Designing a minibinder against a Burkholderiales sigma 54 modulation protein

A tryptophan in a loop is the landmark of this site on the target, the sigma 54 modulation protein / ribosomal protein from Burkholderiales. Facing it is a helical minibinder of 94 residues.

Target sequence: MTPTIIAKGIDASQALRDYIRDSVDSALDWTQDSIHFVTVRITDLNGPKGGKDKRCQIHLKLPGLPNVVVSEVSSSINSAIDRAVLRTSRVVSRVLARAKEIQPVNVPVLRRVAI

Starting binder: SSSSSGGGSSEEEKEAYSAYLSRHRYTLAGMENALVMVSDHPEAKRIIRSAMSEARSMARKVRKSPTLSTISRGKALFEKHKREFRKLKRALAQ

Computed backbone of the complex, before any changes:
Amino acid sequence: MTPTIIAKGIDASQALRDYIRDSVDSALDWTQDSIHFVTVRITDLNGPKGGKDKRCQIHLKLPGLPNVVVSEVSSSINSAIDRAVLRTSRVVSRVLARAKEIQPVNVPVLRRVAI
Amino acid sequence: SSSSSGGGSSEEEKEAYSAYLSRHRYTLAGMENALVMVSDHPEAKRIIRSAMSEARSMARKVRKSPTLSTISRGKALFEKHKREFRKLKRALAQ
Repeated sequence: MTPTIIAKGIDASQALRDYIRDSVDSALDWTQDSIHFVTVRITDLNGPKGGKDKRCQIHLKLPGLPNVVVSEVSSSINSAIDRAVLRTSRVVSRVLARAKEIQPVNVPVLRRVAI
Repeated sequence: SSSSSGGGSSEEEKEAYSAYLSRHRYTLAGMENALVMVSDHPEAKRIIRSAMSEARSMARKVRKSPTLSTISRGKALFEKHKREFRKLKRALAQ
């Protein structure tokens, strides 16, 4: 899938956009059929001397399920992205596992009986 | 300058290694999600666990000797697993 990337105060170069896309594709590959869209917001919080000033927020729309919103802050944008993507992967896995437990037949997963 | 090809190669290897490790972490996270999604399919779980073992073994080799050659081999494994998982997903959807 291709995430929508919104940058505020950070130059979203092609290299950075490719990094975000590849990270999201790799981490969410098996759950992408359960995801309506992904928005990644990267923001420079203007910490002129302050260490942690780069924010990455990931918003996922999961049809029929609660939205997932994850936010991470770090001194580098790549670190903020890494943490946000990995935490999102864990949260999505938990949300889908709970949905499968409640509605095992109707969860949008790769499912065939008797294979 | 570009005449300092050794320095550019060292910096190129450093960037490639960082990108490889990031993709490795994300790919493992995706495979953990896959195990959740296919929890009632023992054959699929075995295939995914085998791929995870291969990925971890390759990552150890790349970490031990992070050259463009070993990183290229690691990238080839990502593509192999991508093809295997696409086939597996199609089989499970039928």

At the outset, all three binder helices meet that tryptophan, Trp30, while helix 1 also runs along the neighbouring target helices. Each candidate makes one or more swaps in the baseline, the best binder so far. All structures and binding effects here come from computation and would have to be checked by experiment.

1. Tyr26→Phe in helix 1 comes with Ala59→His in helix 2 and Ser65→Arg in a loop. Only Tyr26 has steady target contacts, touching Ser23, Ser26, Ala27, Val85 and Leu86 and hydrogen bonding to Asp82. The combination is predicted to be advantageous and becomes the baseline. Phe26 occupies much the same patch without the hydrogen bond, suggesting that the hydroxyl is dispensable. His59 and Arg65 make no steady contact, though their share cannot be separated out.

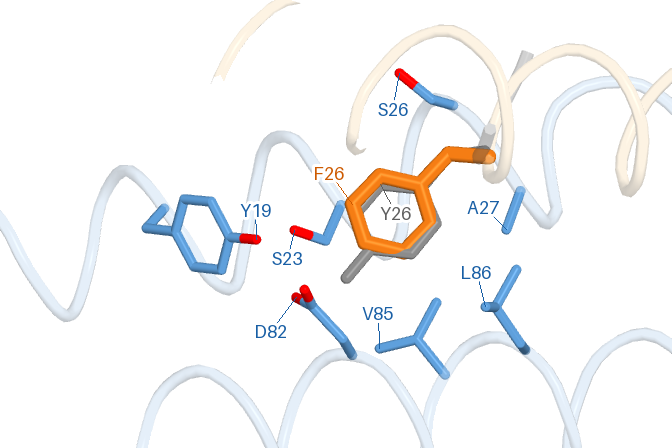
Tyr26→Phe near target Ser23, Asp82, Val85 and Leu86, with the old side chain gray, the new one orange and target residues blue. Dashes in these pictures mark polar contacts in a single prediction; the text counts only contacts that most of the models share.

2. Phe26→Gly, Asn33→Gln and Met37→Leu all fall in helix 1. The ring touches target Ser23, Asp82, Val85 and Leu86; the other two meet target Thr31, with Asn33 also bonding to Ser89. Predicted affinity decreases. Gln33 bonds to target Thr31, Ser89 and Ser93 and Leu37 reaches Ala97, but Gly26 hardly meets the surface. Losing the ring is a plausible cost.

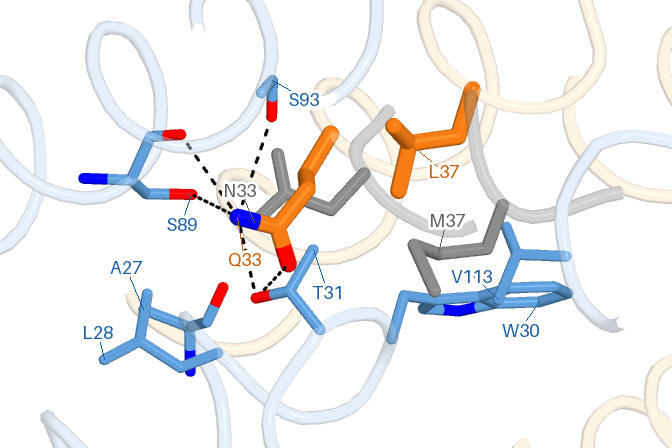
Asn33→Gln and Met37→Leu near target Trp30, Thr31, Ser89 and Ser93.

3. Ser39→Asn changes a loop residue hydrogen bonded to target Lys100, and Phe85→Asn a helix 3 residue lying against Trp30. This candidate is expected to be a stronger binder, and both swaps are kept. Asn39 has no steady partner, while Asn85 still touches Trp30 and binder Leu92 joins it. A smaller residue at 85 may let the indole settle differently, but neither swap is tested alone.

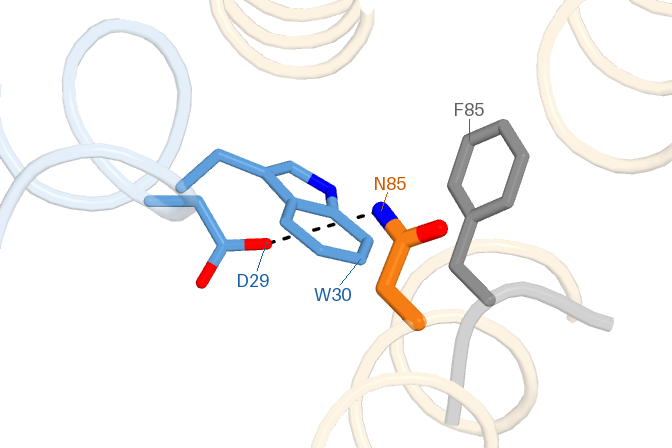
Phe85→Asn beside target Asp29 and Trp30.

4. Asn33→Met replaces an amide that touches target Thr31 and hydrogen bonds to Ser89 and Ser93. Predicted affinity increases, and Met33 enters the baseline. It lies among target Leu28, Thr31, Ser89, Val92 and Leu96, where a flexible, nonpolar chain probably covers greasy surface the amide misses. Nearby, binder Met37 gains target Val109 and Val113, and binder His41 bonds to the Val113 backbone.

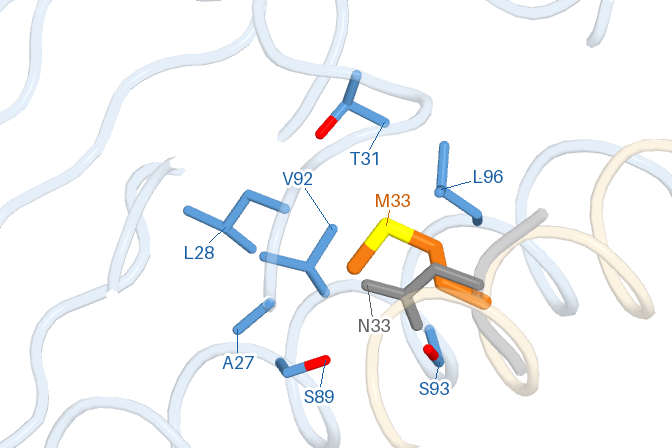
Asn33→Met among target Leu28, Thr31, Ser89, Val92 and Leu96.

5. Arg23→Ala, Phe26→Tyr and Ala34→His alter helix 1 residues that respectively graze target Ser26, cover the Val85 and Leu86 patch, and touch Trp30. The set is predicted to be severely damaging. The binder cannot be placed reliably, so contacts offer no explanation; histidine crowding Trp30 is one possibility.

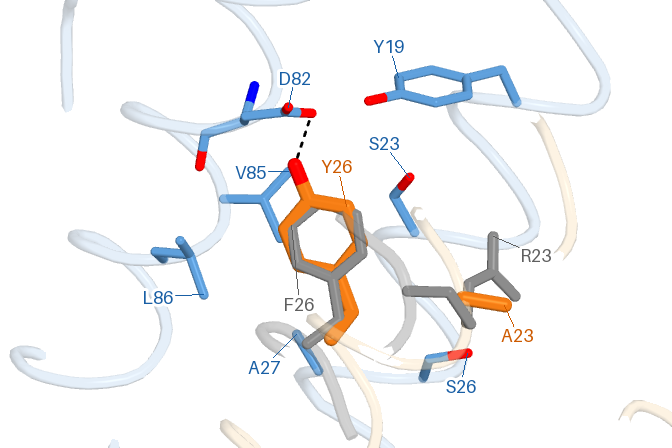
Phe26→Tyr and Arg23→Ala near target Ser23, Ser26, Asp82 and Leu86.

6. Met33→Asn changes the residue beside target Leu28, Val92 and Leu96, and Asn85→Leu one that now hydrogen bonds to target Asp29. Predicted affinity decreases sharply. Asn33 regains its bonds to the target serines and Leu85 touches Trp30, but the contacts with target Val109 and Val113 disappear. Undoing the previous gain likely accounts for part of the loss.

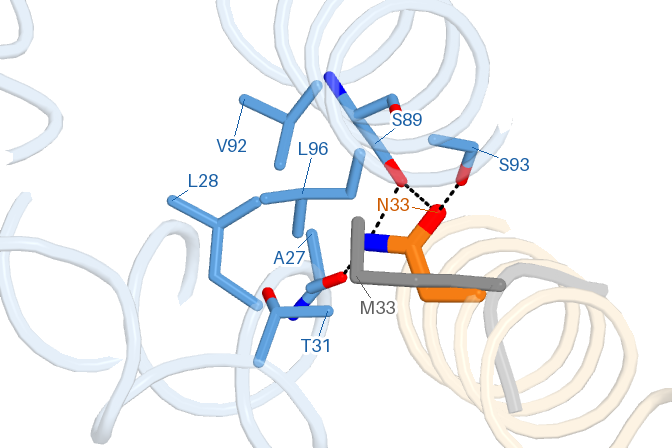
Met33→Asn among target Leu28, Thr31, Ser89 and Ser93.

7. Arg23→Tyr and Phe26→Tyr, at positions next to target Ser26, accompany Ile48→Lys in helix 2, where the isoleucine rests against Trp30. A much weaker binder is expected. No trustworthy arrangement of the complex emerges. A charge in the nonpolar surroundings of Trp30 is a reasonable suspect, though the tyrosines may contribute.

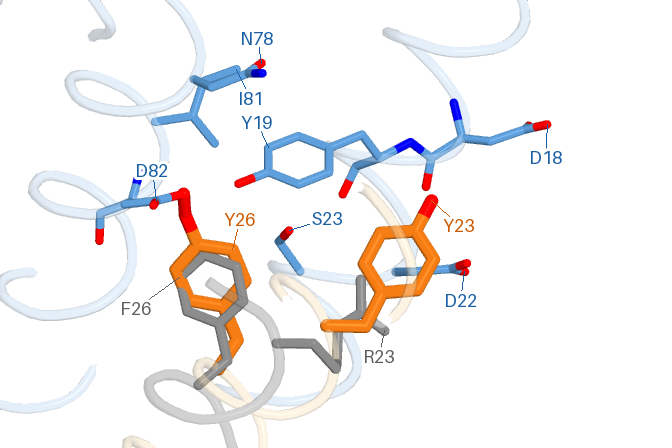
Phe26→Tyr and Arg23→Tyr near target Tyr19, Asp22, Ser23 and Asp82.

8. Leu92→Asn changes a helix 3 contact with target Trp30. The swap is predicted to be very damaging. Asn92 still reaches the ring, but binder Phe26 loses target Ala27, and Met37 loses target Thr31 and Val109. An amide presumably shields the indole less well than leucine does.

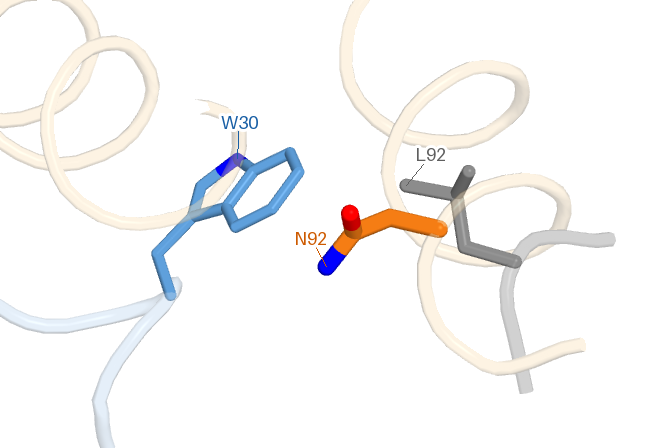
Leu92→Asn beside target Trp30.

9. Lys89→Glu replaces a helix 3 lysine that lies along target Trp30 and holds Asp29 through a salt bridge and a hydrogen bond to its backbone. Predicted affinity decreases greatly. The binder's placement becomes uncertain, and repulsion between the glutamate and Asp29 is a natural inference.

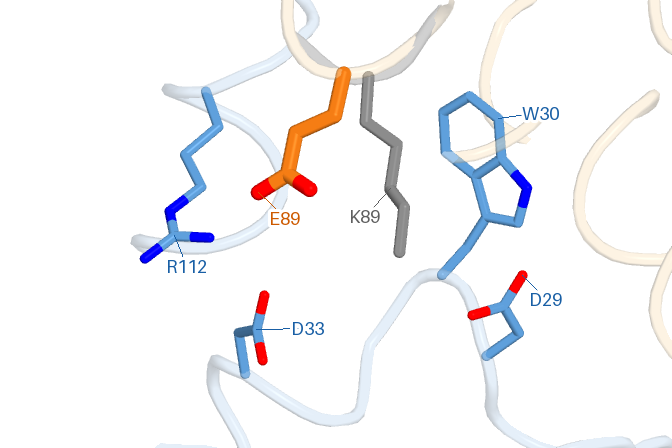
Lys89→Glu, laid onto the earlier design's pose, near target Asp29, Trp30, Asp33 and Arg112.

10. Arg25→Glu and Ala29→Gly lie in helix 1, where the arginine leans on target Leu86 and the alanine just brushes Ala27, Leu86 and Ser89. This candidate is expected to bind far more weakly. Glu25 keeps the Leu86 contact, but Met37 loses target Leu96, Val109 and Val113. Glycine may loosen the helix, and glutamate may sit poorly near target Asp82.

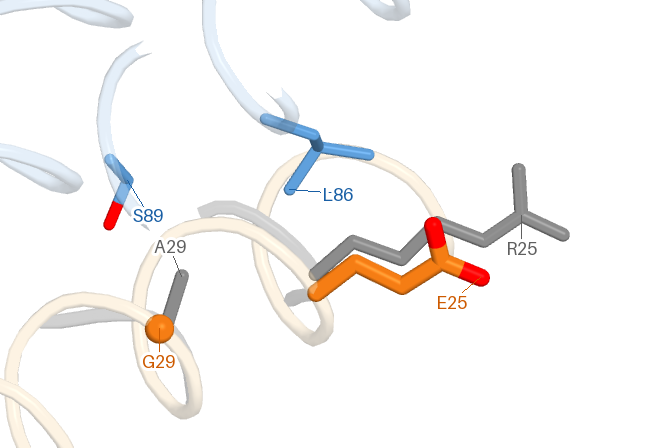
Ala29→Gly and Arg25→Glu beside target Leu86 and Ser89.

11. Arg23→Tyr and Ala29→Val change two marginal contacts, while Met37→Gln changes a residue spanning target Trp30, Thr31, Leu96, Val109 and Val113. Together they are predicted to be highly damaging. Tyr23 gains a hydrogen bond to target Asp22 and Val29 stays marginal, but Gln37 retains only Trp30. Losing methionine's nonpolar reach seems the likeliest cause.

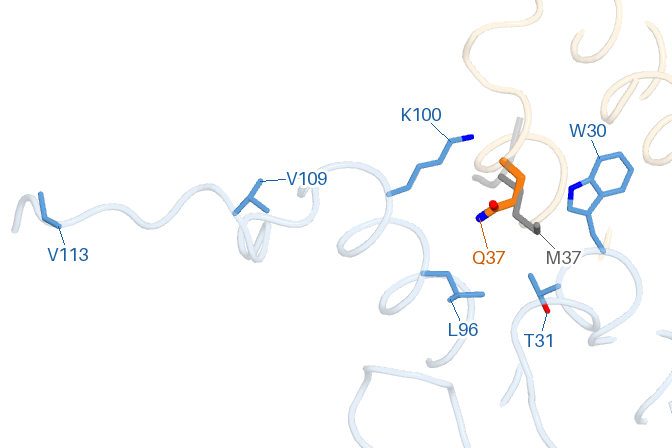
Met37→Gln among target Trp30, Leu96, Val109 and Val113.

12. Ala29→Glu lengthens a side chain that only skims target Ala27, Leu86 and Ser89. Predicted affinity falls steeply. Glu29 forms a salt bridge with target Arg90, yet binder Met33, Val36 and Met37 lose target Leu28, Leu96 and Trp30 respectively. The ion pair apparently cannot repay the disturbed packing.

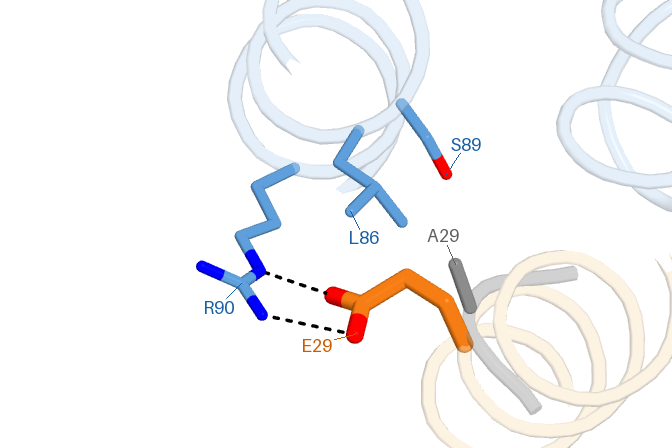
Ala29→Glu near target Leu86, Ser89 and Arg90.

13. Ser22→Tyr in helix 1 and Asn85→Met replace residues hydrogen bonded to target Asp82 and Asp29 respectively. The result is expected to be a much weaker binder. Tyr22 rests against Asp82 and Met85 against Trp30, with neither bond retained. Small polar groups may suit these acidic neighbours better than added bulk.

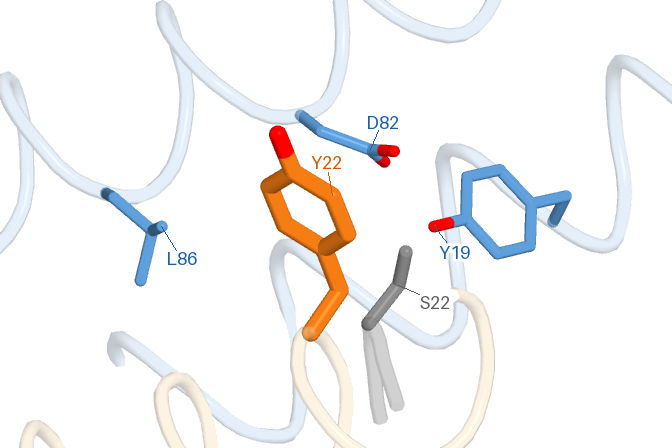
Ser22→Tyr near target Tyr19, Asp82 and Leu86.

14. Met33→Asp puts a carboxylate where methionine meets target Leu28, Val92 and Leu96. The swap is predicted to be tolerated, with about the same affinity, and the baseline keeps Met33. The binder shifts: its Asp33 bonds to target Ser89 and the Arg90 backbone, while its Arg25 and Lys82 pair with target Asp82 and Asp25. These polar contacts may compensate for the lost packing.

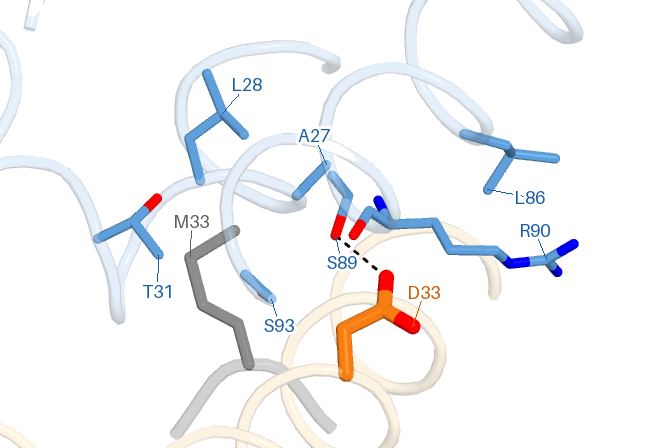
Met33→Asp near target Leu28, Thr31, Ser89 and Arg90.

15. Val38→Glu alters a helix 1 residue touching target Trp30. A large decrease in affinity is predicted. Glu38 still meets the ring, but binder Asp40 loses its salt bridge to target Lys100, and His41 its bond to target Val113. A carboxylate is probably costly to strip of water beside the indole.

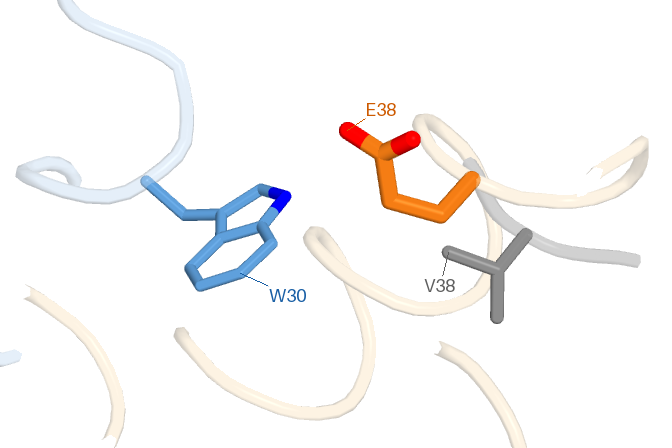
Val38→Glu beside target Trp30.

16. Phe26→Arg replaces the ring lying across target Ser23, Ser26, Ala27, Asp82, Val85 and Leu86. This candidate is expected to be a weaker binder. Arg26 hydrogen bonds to target Tyr19, Ser23 and Ser26 and pairs with Asp82, but leaves Ala27, Val85 and Leu86. Covering that nonpolar surface seems worth more than the added bonds.

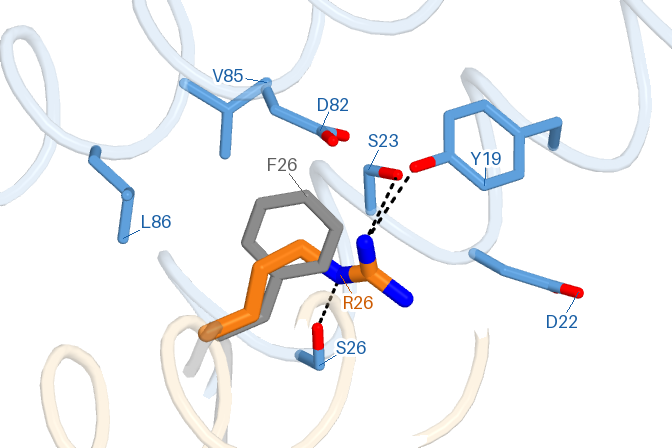
Phe26→Arg near target Tyr19, Ser23, Asp82, Val85 and Leu86.

17. Leu88→Lys changes another helix 3 neighbour of target Trp30. It is predicted to be severely damaging. No dependable binding geometry remains, plausibly because a charged amine disrupts the hydrophobic lining around the tryptophan.

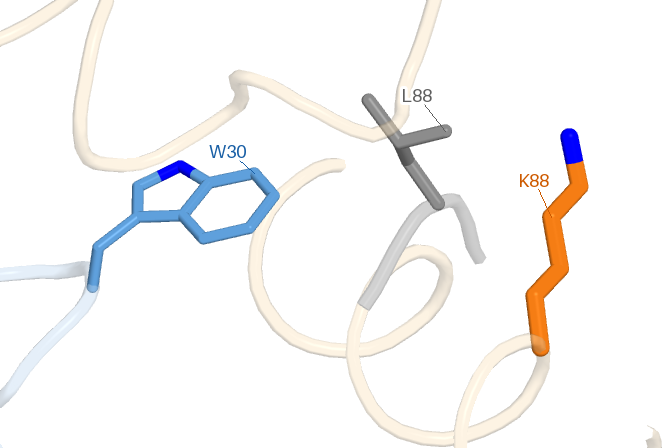
Leu88→Lys, laid onto the earlier design's pose, beside target Trp30.

18. Lys89→Ser shortens the side chain that engages target Asp29 and Trp30. Predicted affinity decreases markedly. The serine touches Trp30 but makes neither bond to Asp29, and contacts with target Val109 and Val113 vanish. Since neutral and acidic replacements both fare badly, lysine's charge and reach probably contribute directly.

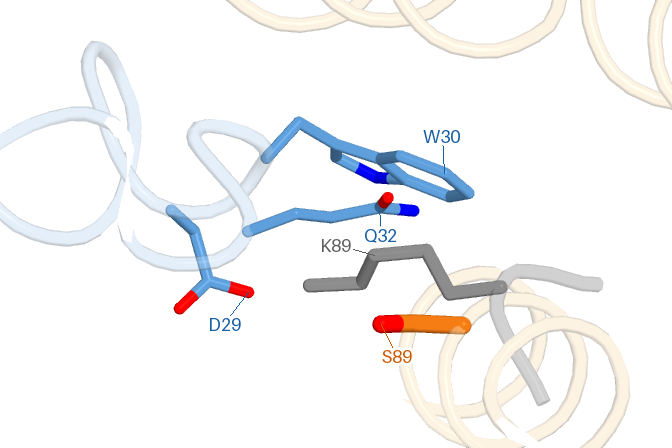
Lys89→Ser near target Asp29, Trp30 and Gln32.

19. Ala34→Trp and Met37→Glu change two contacts with target Trp30, the methionine also reaching Leu96, Val109 and Val113. A far weaker binder is expected. Trp34 meets Trp30, but binder Val38 and Leu88 lose it, and Glu37 trades nonpolar contacts for a hydrogen bond to target Ser34. Crowding and charge could both be responsible.

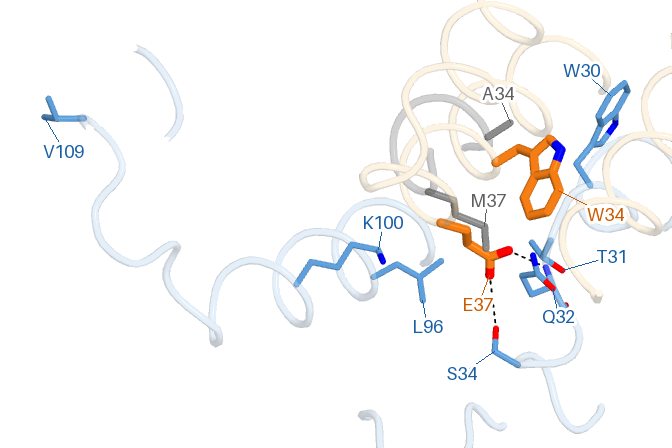
Met37→Glu and Ala34→Trp near target Trp30, Ser34, Leu96 and Lys100.

The best design is candidate 4, carrying Tyr26→Phe, Asn33→Met, Ser39→Asn, Ala59→His, Ser65→Arg and Phe85→Asn. It is expected to be a much stronger binder than the start, and its interface is modelled with confidence.

Final binder: SSSSSGGGSSEEEKEAYSAYLSRHRFTLAGMEMALVMVNDHPEAKRIIRSAMSEARSMHRKVRKRPTLSTISRGKALFEKHKRENRKLKRALAQ

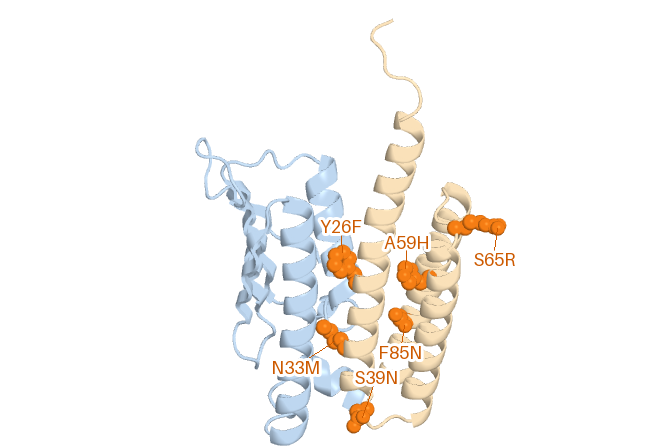
The final complex, with the target pale blue, the binder pale orange and side chains that differ from the start as orange spheres.

The predictions favor a largely nonpolar cradle for target Trp30, built from binder Ala34, Met37, Val38, Ile48, Leu88 and Leu92. Single swaps support this at 38, 88 and 92; the evidence at 34, 37 and 48 comes only from combinations. At the rim they favor Lys89, which lies along the indole and pairs with target Asp29. Binder Ser22 and Asn85 add hydrogen bonds to target aspartates, though their individual value is untested.

Along helix 1, the predictions favor Phe26 over target Val85 and Leu86, a small Ala29, and methionines at 33 and 37 reaching toward target Leu96. Position 33 has some latitude, since aspartate does about as well in a shifted pose. They argue against polar or charged replacements in the cradle, against removing Lys89, and against gaining a salt bridge at 26 or 29 at the expense of nonpolar packing.